# Side-chain swaps in a minibinder against cysteine dioxygenase

The target was cysteine dioxygenase from Rhodanobacteraceae.

Target sequence: MDDLCNALRAVTDATDSRRALASRAEEARSSYRRWLVAEGDGYSAILIGWPPRYHTPVHDHDGLWGIELVLCGALHVDEFRLVTGNPEEVRSLDLKRDGAAIFDDAAYAHACSNPSTDAPALSLHVYGGPLLSYAVYPQTASLPPQRRSTATEPL

Starting binder sequence: MTEEQRKIINKALDGIREAFKDKKNPAKHVAASIAHHKEVNRLGLSEEDKKEVDEEAYKIIFS

This is the structural model for those sequences.
């Protein structure tokens, strides 16, 4: 996984690649966006644009491994481990360009946010298969997890 | 689109096709997809032409 993350950094860190994707960050200023980048045998890759101050609920990744690599801006990531179906906080990360969250545990969950008040963020997400749906974990442990479908648009 | 634009796009689509011969190389696939996106942006195609070209790329990636 670390070797793949380094290869993804090399591909996306080239000046022309960053310029080619920069307008996508601006398109995400007003709404959270997911663009399908590629899909192959045993993986999918999507680009996510994060409006300022946007945050996700705590969610899992349907048992898939994942690499979530920041391309521009910043993300704050609160990491959790699912213990008997309940998320328990593990640590927090502050990711800048080329920072990544890497996971390969089915009990992994996280909540991601763009901490900036005025700048969008852009991240590349690679998962160990098509991420068609995932569970969202409410703050109140008495409420059951809810299943959400993933929607992407062409890059 | 012009014939010259079509030749440039076909070269980028061939790049995607070549990259996806190795189905287990996510970084190579991502690189080819970004290179195609770069050419589409650079050429300033109409929205109709962009949609057509993106659908062609989609068929290569997901066929």
């Amino acid at each position: 996984m670390d070797d793949l993350c380094n290869a993804l950094r090399a591909v996306t860190d080239a000046t022309d690649s960053r310029r080619a994707l920069a307008s996508r960050a601006e398109e995400a200023r007003s709404s959270y966006r997911r663009w399908l980048v590629a899909e192959g045998d045993g993986y999918s890759a999507i680009l996510i644009g994060w409006p300022p101050r946007y945050h996700t609920p705590v969610h899992d990744h349907d048992g898939l491994w994942g690499i979530e690599l920041v391309l521009c801006g910043a993300l704050h990531v609160d990491e959790f481990r699912l213990v008997t179906g309940n998320p328990e906080e593990v640590r927090s990360l502050d990711l800048k360009r080329d920072g990544a969250a890497i996971f390969d545990d089915a009990a992994y969950a996280h909540a991601c946010s763009n901490p900036s008040t005025d700048a969008p963020a852009l991240s590349l997400h690679v998962y160990g298969g098509p991420l068609l749906s995932y569970a969202v974990y409410p703050q109140t442990a008495s409420l059951p997890p809810q299943r959400r479908s993933t929607a992407t648009e062409p890059l | 689109m012009t014939e010259e634009q079509r030749k440039i796009i076909n070269k980028a689509l061939d790049g995607i096709r070549e990259a996806f011969k190795d189905k287990k190389n996510p970084a190579k696939h991502v690189a080819a997809s970004i290179a195609h996106h770069k050419e589409v942006n650079r050429l300033g195609l109409s929205e109709e032409d962009k949609k057509e070209v993106d659908e062609e790329a989609y068929k290569i990636i997901f066929s």

All structures and binding effects described here were predicted by a model, and none was measured in an experiment.

## N41→H

In the starting design, N41 on the binder's second helix formed a hydrogen bond to the backbone of target A20. Swapping it for histidine gave a predicted loss. H41 found no steady partner, and binder I34 and K38 lost packing against the target. The rigid ring probably could not reproduce the geometry of the amide's bond.

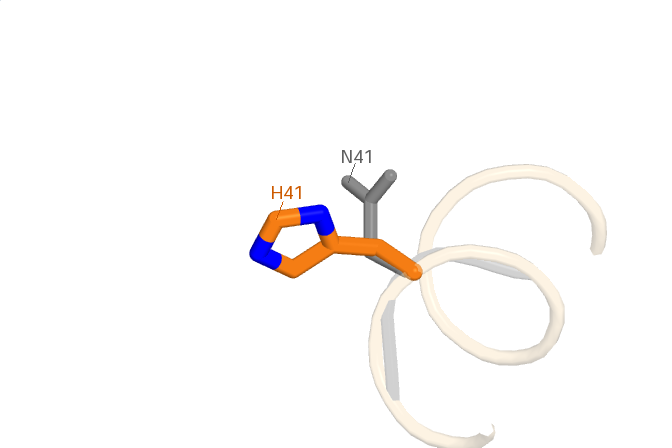
N41→H, with the old binder laid onto the new pose and no target residue near enough to draw; close-ups show old side chains in gray, new ones in orange and target residues in blue. These views use one predicted model apiece and draw its polar contacts as dashes; the discussion ignores those that don't recur across predictions.

## H29→A and D54→L

Binder H29, on helix 2, packed against target Y43 and hydrogen-bonded to it, while D54, on helix 3, only grazed target L155. With alanine and leucine in their places, the variant was a far poorer predicted binder. It sat in a different pose, with A29 brushing target V11 and T15, and L54 against target D3. Losing the Y43 anchor was a plausible cause, though neither swap was tested alone.

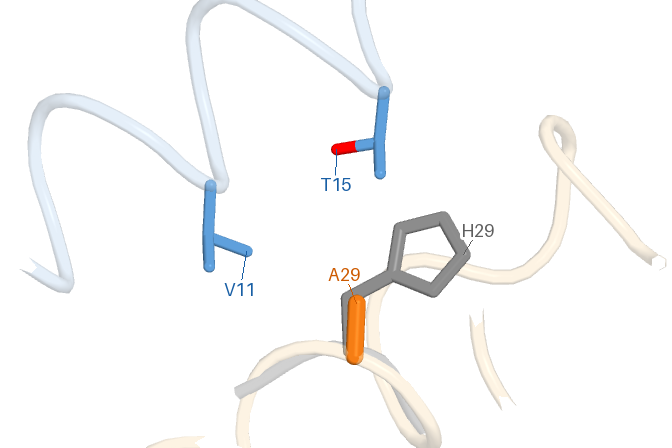
H29→A beside target V11 and T15, with the old binder laid onto the new pose.

## N41→E

Again from the starting design, glutamate replaced binder N41, the partner of the target's A20 backbone. This variant came out ahead in the prediction and became the working design. E41 hydrogen-bonded to target S23, and nearby packing shifted: binder H37 gained target L21 and R24 but left A20, while binder I34 loosened its hold. A carboxylate is a good acceptor for a serine hydroxyl, which may explain the gain.

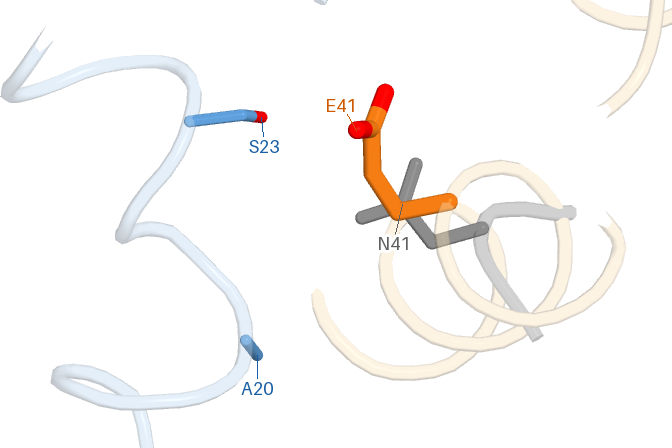
N41→E with target A20 and S23.

## D54→H

Binder D54 lay in faint contact with P154 and L155 at the target's C-terminus. A swap to histidine left predicted binding about the same and was not kept. H54 packed against both residues and hydrogen-bonded to the L155 backbone, but these added contacts brought no clear benefit.

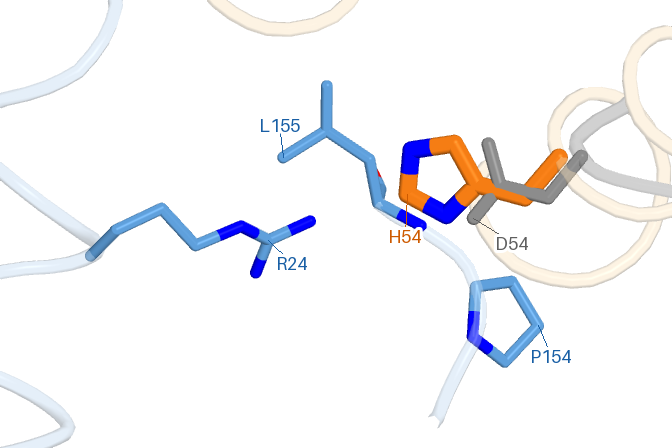
D54→H with target R24, P154 and L155.

## E41→Y

Tyrosine took the place of binder E41, which had been hydrogen-bonded to target S23. The swap was computed to be strongly unfavorable. The binder adopted another pose, in which Y41 had no lasting contact. The bulky ring probably could not stand in for a carboxylate against this target helix.

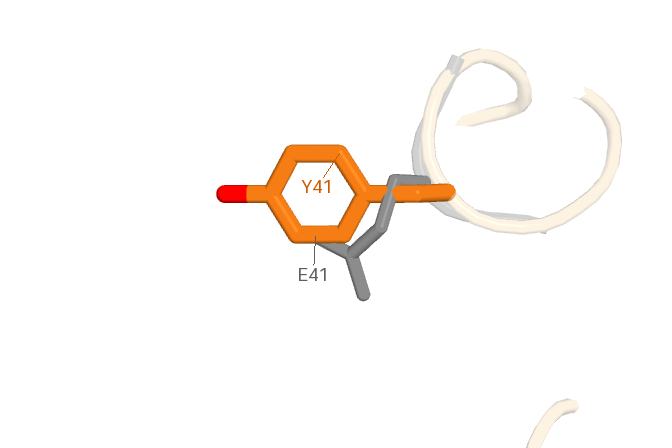
E41→Y, with the old binder laid onto the new pose and no target residue within drawing range.

## A31→L

Binder A31, on helix 2, rested its methyl group on target V11. Enlarging it to leucine was predicted to impair binding severely. The variant could not be placed on the target with confidence, so its contacts were unknown. The helix likely lay too close to the target here to admit a larger side chain.

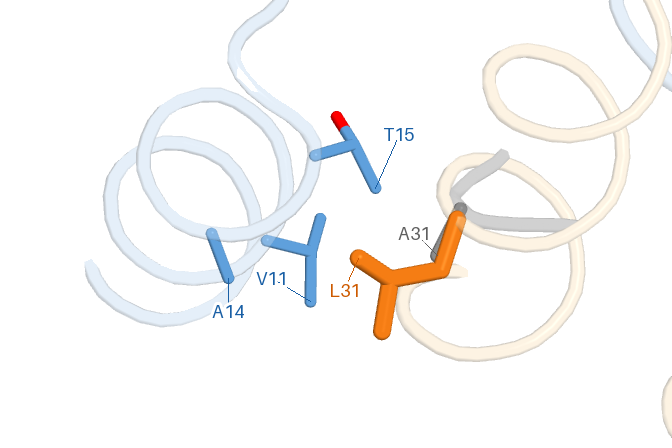
A31→L laid onto the earlier pose, with target V11, A14 and T15.

## S33→W

Binder S33, on helix 2, lay against V37 in a target strand and hydrogen-bonded to its backbone. Tryptophan here brought a large predicted loss. No reliable binding arrangement emerged, presumably because the swap both removed the hydroxyl and put a large ring into a narrow space.

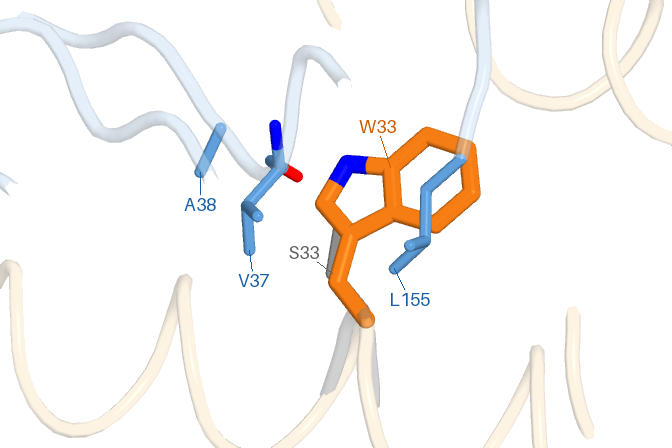
S33→W laid onto the earlier pose, with target V37, A38 and L155.

## I34→V

In the working design, I34 on helix 2 only skimmed target T12, T15, A20 and L21. Trimmed to valine at this position, the variant came out far behind in the prediction. V34 packed against target S17, and other contacts shifted, with binder A27 leaving target V11 and binder H37 moving from target L21 to A20. These changes did not readily explain so large an effect.

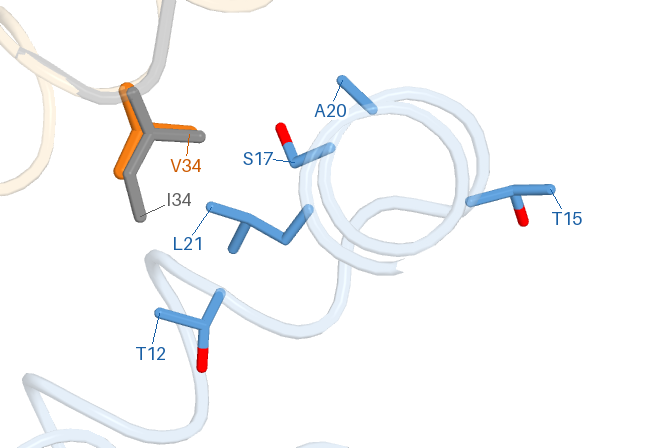
I34→V with target T12, T15, S17, A20 and L21.

## S33→N

Asparagine offered another polar side chain in place of binder S33, which bonded to the backbone of target V37. The result was a much poorer predicted binder. N33 kept that bond and also reached target L155, but binder V30 lost its packing on target V37, and binder A27 and H37 lost contacts too. Together with the tryptophan result, this suggested that small size mattered here as well as hydrogen bonding.

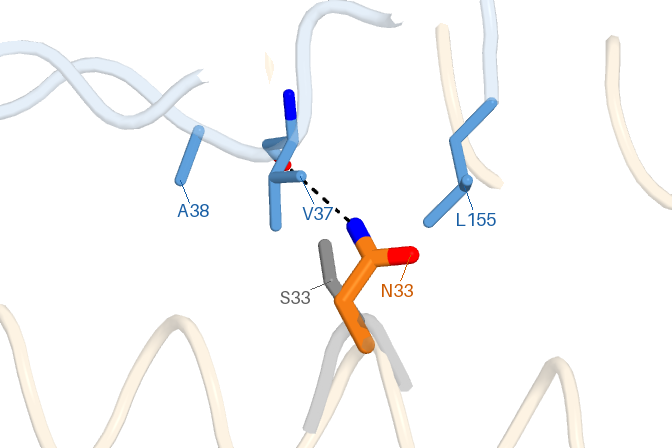
S33→N with target V37, A38 and L155.

## V30→I

Binder V30, on helix 2, nestled among the hydrophobic target residues L8, V37 and L124. Isoleucine was computed to be roughly neutral, so valine stayed. I30 touched target V37 and A45, while the binder's loop lost contacts with target D41. The site seemed to accommodate the extra carbon by rearranging, with no net advantage.

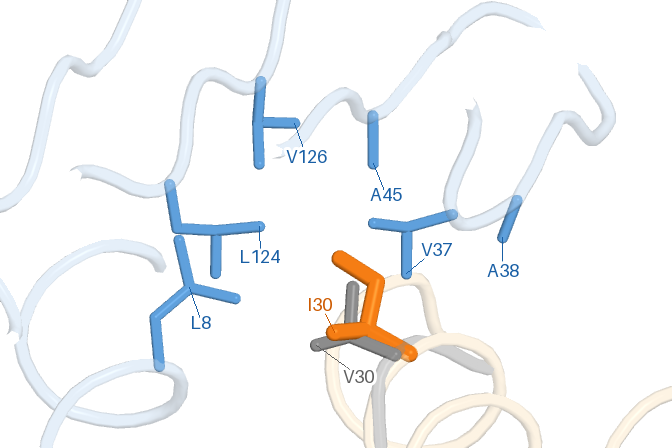
V30→I with target L8, V37, A45 and L124.

## K24→R and I34→Q

Binder K24, in the loop before helix 2, leaned on target D41, and binder I34 lightly touched the patch around target A20 and L21. Swapping them for arginine and glutamine produced a large predicted loss, and the binder's placement became uncertain. A polar amide may have suited that largely nonpolar patch poorly, but the effect of R24 could not be separated out.

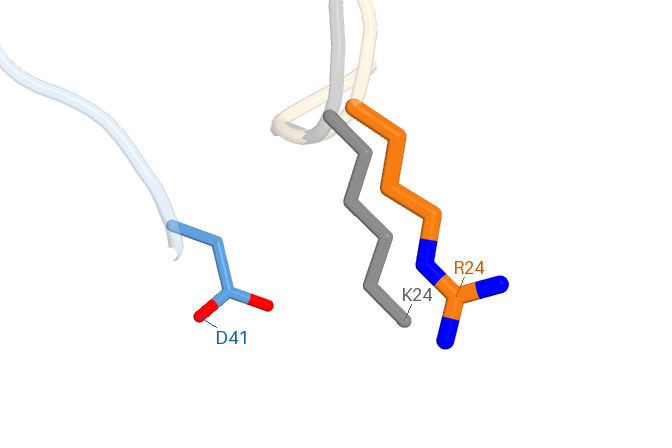
K24→R laid onto the earlier pose, with target D41.

## D54→R and F62→K

Both swaps put positive charge on binder helix 3, where D54 had grazed target P154 and L155, and F62 had lain against target L36 and E39. The pair was predicted to improve binding greatly, and the variant became the working design.

K62 kept the contact with L36 and added a salt bridge to E39, a combination suited to lysine's hydrocarbon stem and charged tip. R54 packed against L155, despite lying near the like charge of target R24. The salt bridge offered a likely explanation, but neither swap could be credited alone.

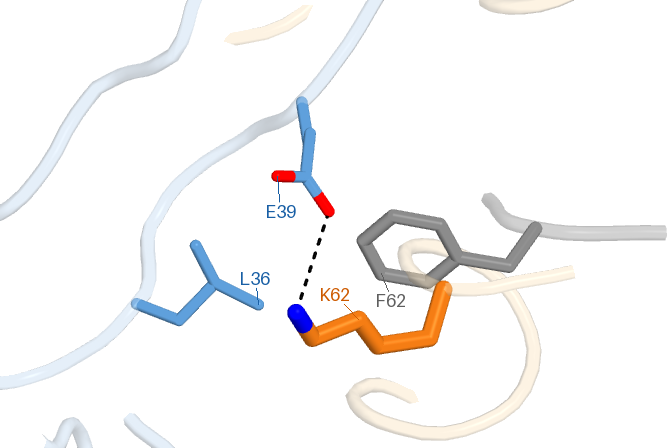
F62→K with target L36 and E39.

## E41→D

This swap shortened binder E41, the partner of target S23, while keeping its charge. Predicted binding hardly moved, and glutamate was retained. D41 still hydrogen-bonded to S23 and also touched target A20, suggesting that the carboxylate mattered more than the length of its stem.

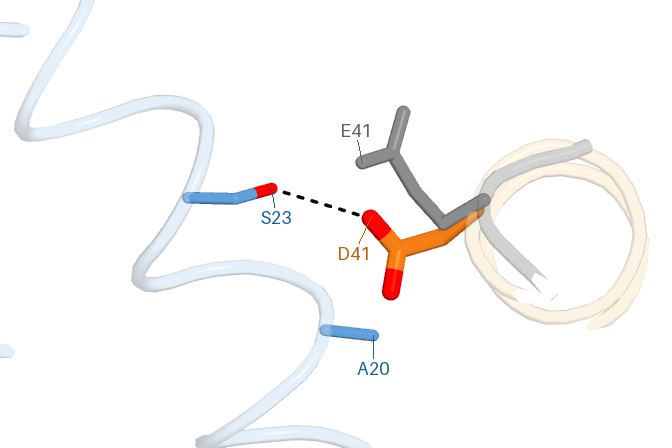
E41→D with target A20 and S23.

## F20→K

Binder F20, on helix 1, rested against target A38. Lysine gave a predicted gain and was carried into the working design. K20 hydrogen-bonded to the backbone of target E39, binder H29 gained packing on target A38 and E39, and the binder's loop rearranged its contacts with target D41. A flexible donor may have suited this stretch of strand better than a ring, perhaps also leaving H29 room to settle.

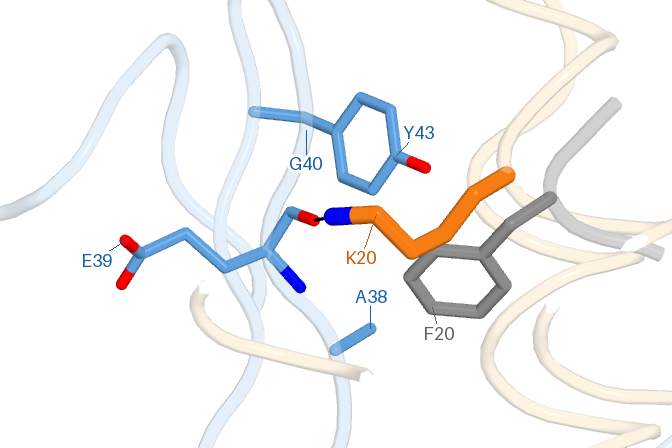
F20→K with target A38, E39, G40 and Y43.

## K62→R

Binder K62 touched target L36 and formed a salt bridge with target E39. The arginine variant came out level in the prediction, so lysine remained. R62 made the same contacts, consistent with either long, positive side chain filling this role.

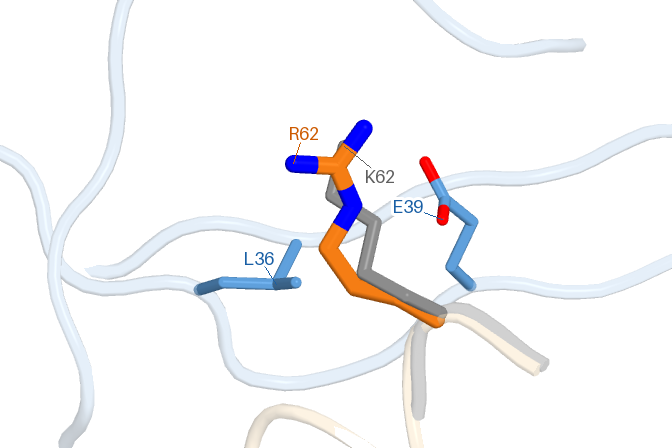
K62→R with target L36 and E39.

## E41→F

Phenylalanine replaced binder E41, which still held its hydrogen bond to target S23. The swap was computed to be highly unfavorable. F41 packed against target R19, A20 and S23 but could not make that bond, and binder K62 lost its salt bridge to target E39. As with histidine and tyrosine, a ring appeared to be a poor match for this site.

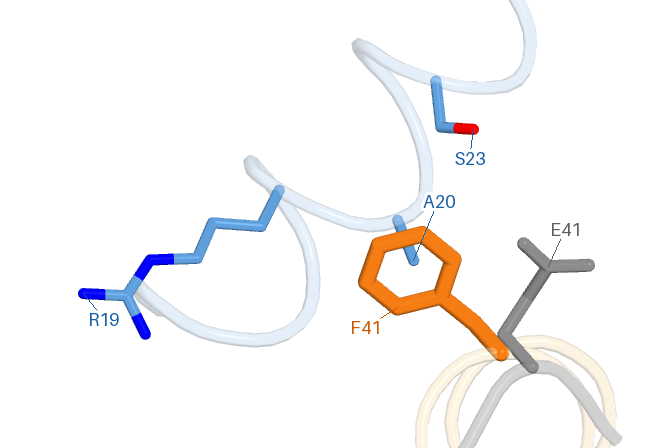
E41→F with target R19, A20 and S23.

## R54→M

Binder R54 lay against target L155 and bonded to its backbone, close to the positive charge of target R24. Methionine made no appreciable difference to predicted binding and was not adopted. M54 packed against target P154 and L155. Relief from charge repulsion may have offset the lost hydrogen bond.

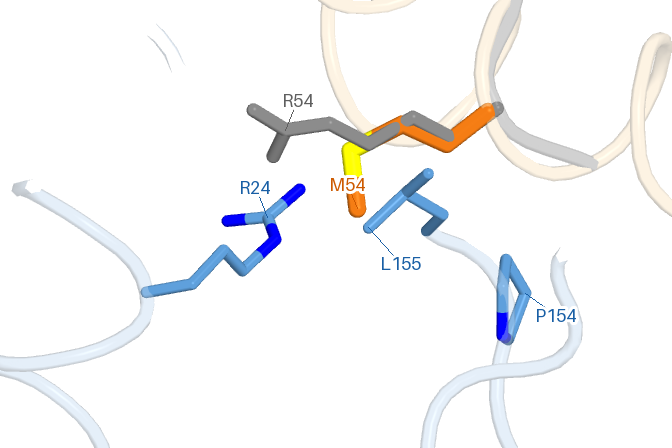
R54→M with target R24, P154 and L155.

## A27→V and E55→R

Binder A27, on helix 2, sat against target A7, while E55, on helix 3, just reached target P154. Valine and arginine together were neutral in the prediction, and neither was kept. V27 still met A7, and R55 remained at the fringe near P154, so the swaps apparently gave the target little new to hold.

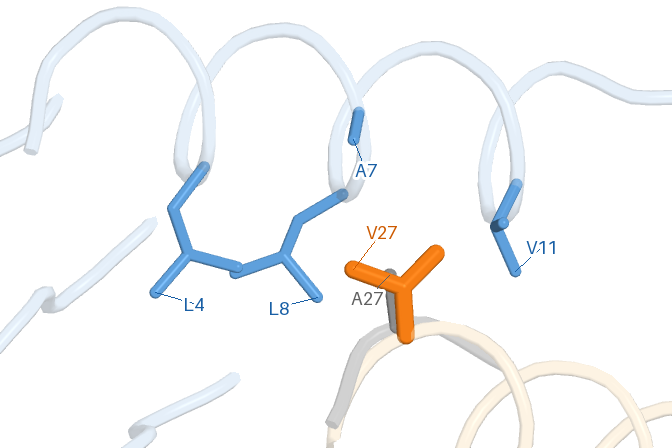
A27→V with target L4, A7, L8 and V11.

## K20→W and R54→E

Binder K20 bonded to the backbone of target E39, and binder R54 to that of target L155, near target R24. With tryptophan and glutamate, the variant was a poorer predicted binder, and the working design stood.

The new contacts looked attractive: W20 kept the backbone bond and packed against target A38, and E54 formed a salt bridge with R24. However, binder H29 lost its packing on target A38 and E39, and binder Y58 lost a hydrogen bond to target T152. Those losses may have outweighed the local gains, though neither swap could be singled out.

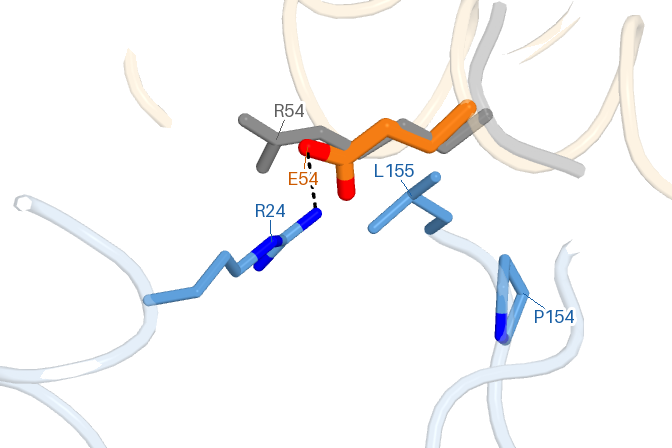
R54→E with target R24, P154 and L155.

## The final design

The best design combined F20→K, N41→E, D54→R and F62→K. It was a far better predicted binder than the start, with a confidently modelled interface.

Final binder sequence: MTEEQRKIINKALDGIREAKKDKKNPAKHVAASIAHHKEVERLGLSEEDKKEVREEAYKIIKS

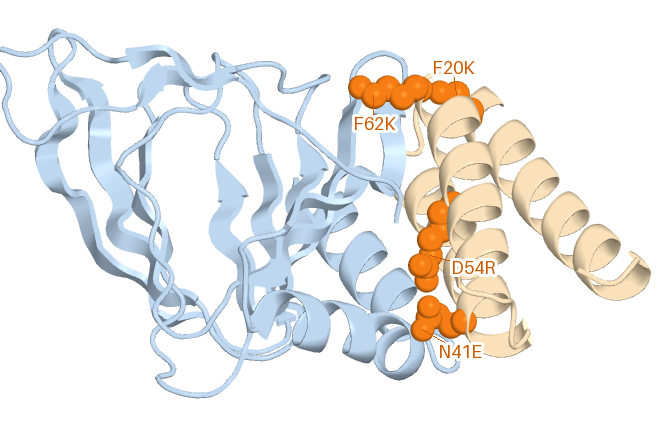
The final complex, with the target in pale blue, the binder in pale orange and side chains that differ from the start as orange spheres.

## What the predictions favored

Binder helix 2 carried the center of the interface. The predictions favored small residues at 31 and 33: alanine against target V11, and serine bonded to the backbone of target V37. Binder position 30 accepted valine or isoleucine, whereas 34 did best with isoleucine despite its light contacts. Binder H29 held target Y43, and binder H37, which was never varied, spanned target A20, L21, R24 and L155. At binder position 41, an acidic side chain able to hydrogen-bond to target S23 was preferred.

On the flanking helices, the favored designs directed long, positive side chains toward target E39: lysine at binder position 20 for its backbone, and lysine or arginine at 62 for its carboxylate. Binder Y58 and I61 added packing around target L36, while binder position 54 accepted arginine or methionine against the target's C-terminus.

The predictions argued against rings at binder position 41, extra bulk at 31 or 33, and shortening I34. Removing H29 or making position 34 polar also looked risky, though only from paired swaps. Throughout, a new contact was a poor guide to predicted binding unless the rest of the interface was weighed with it.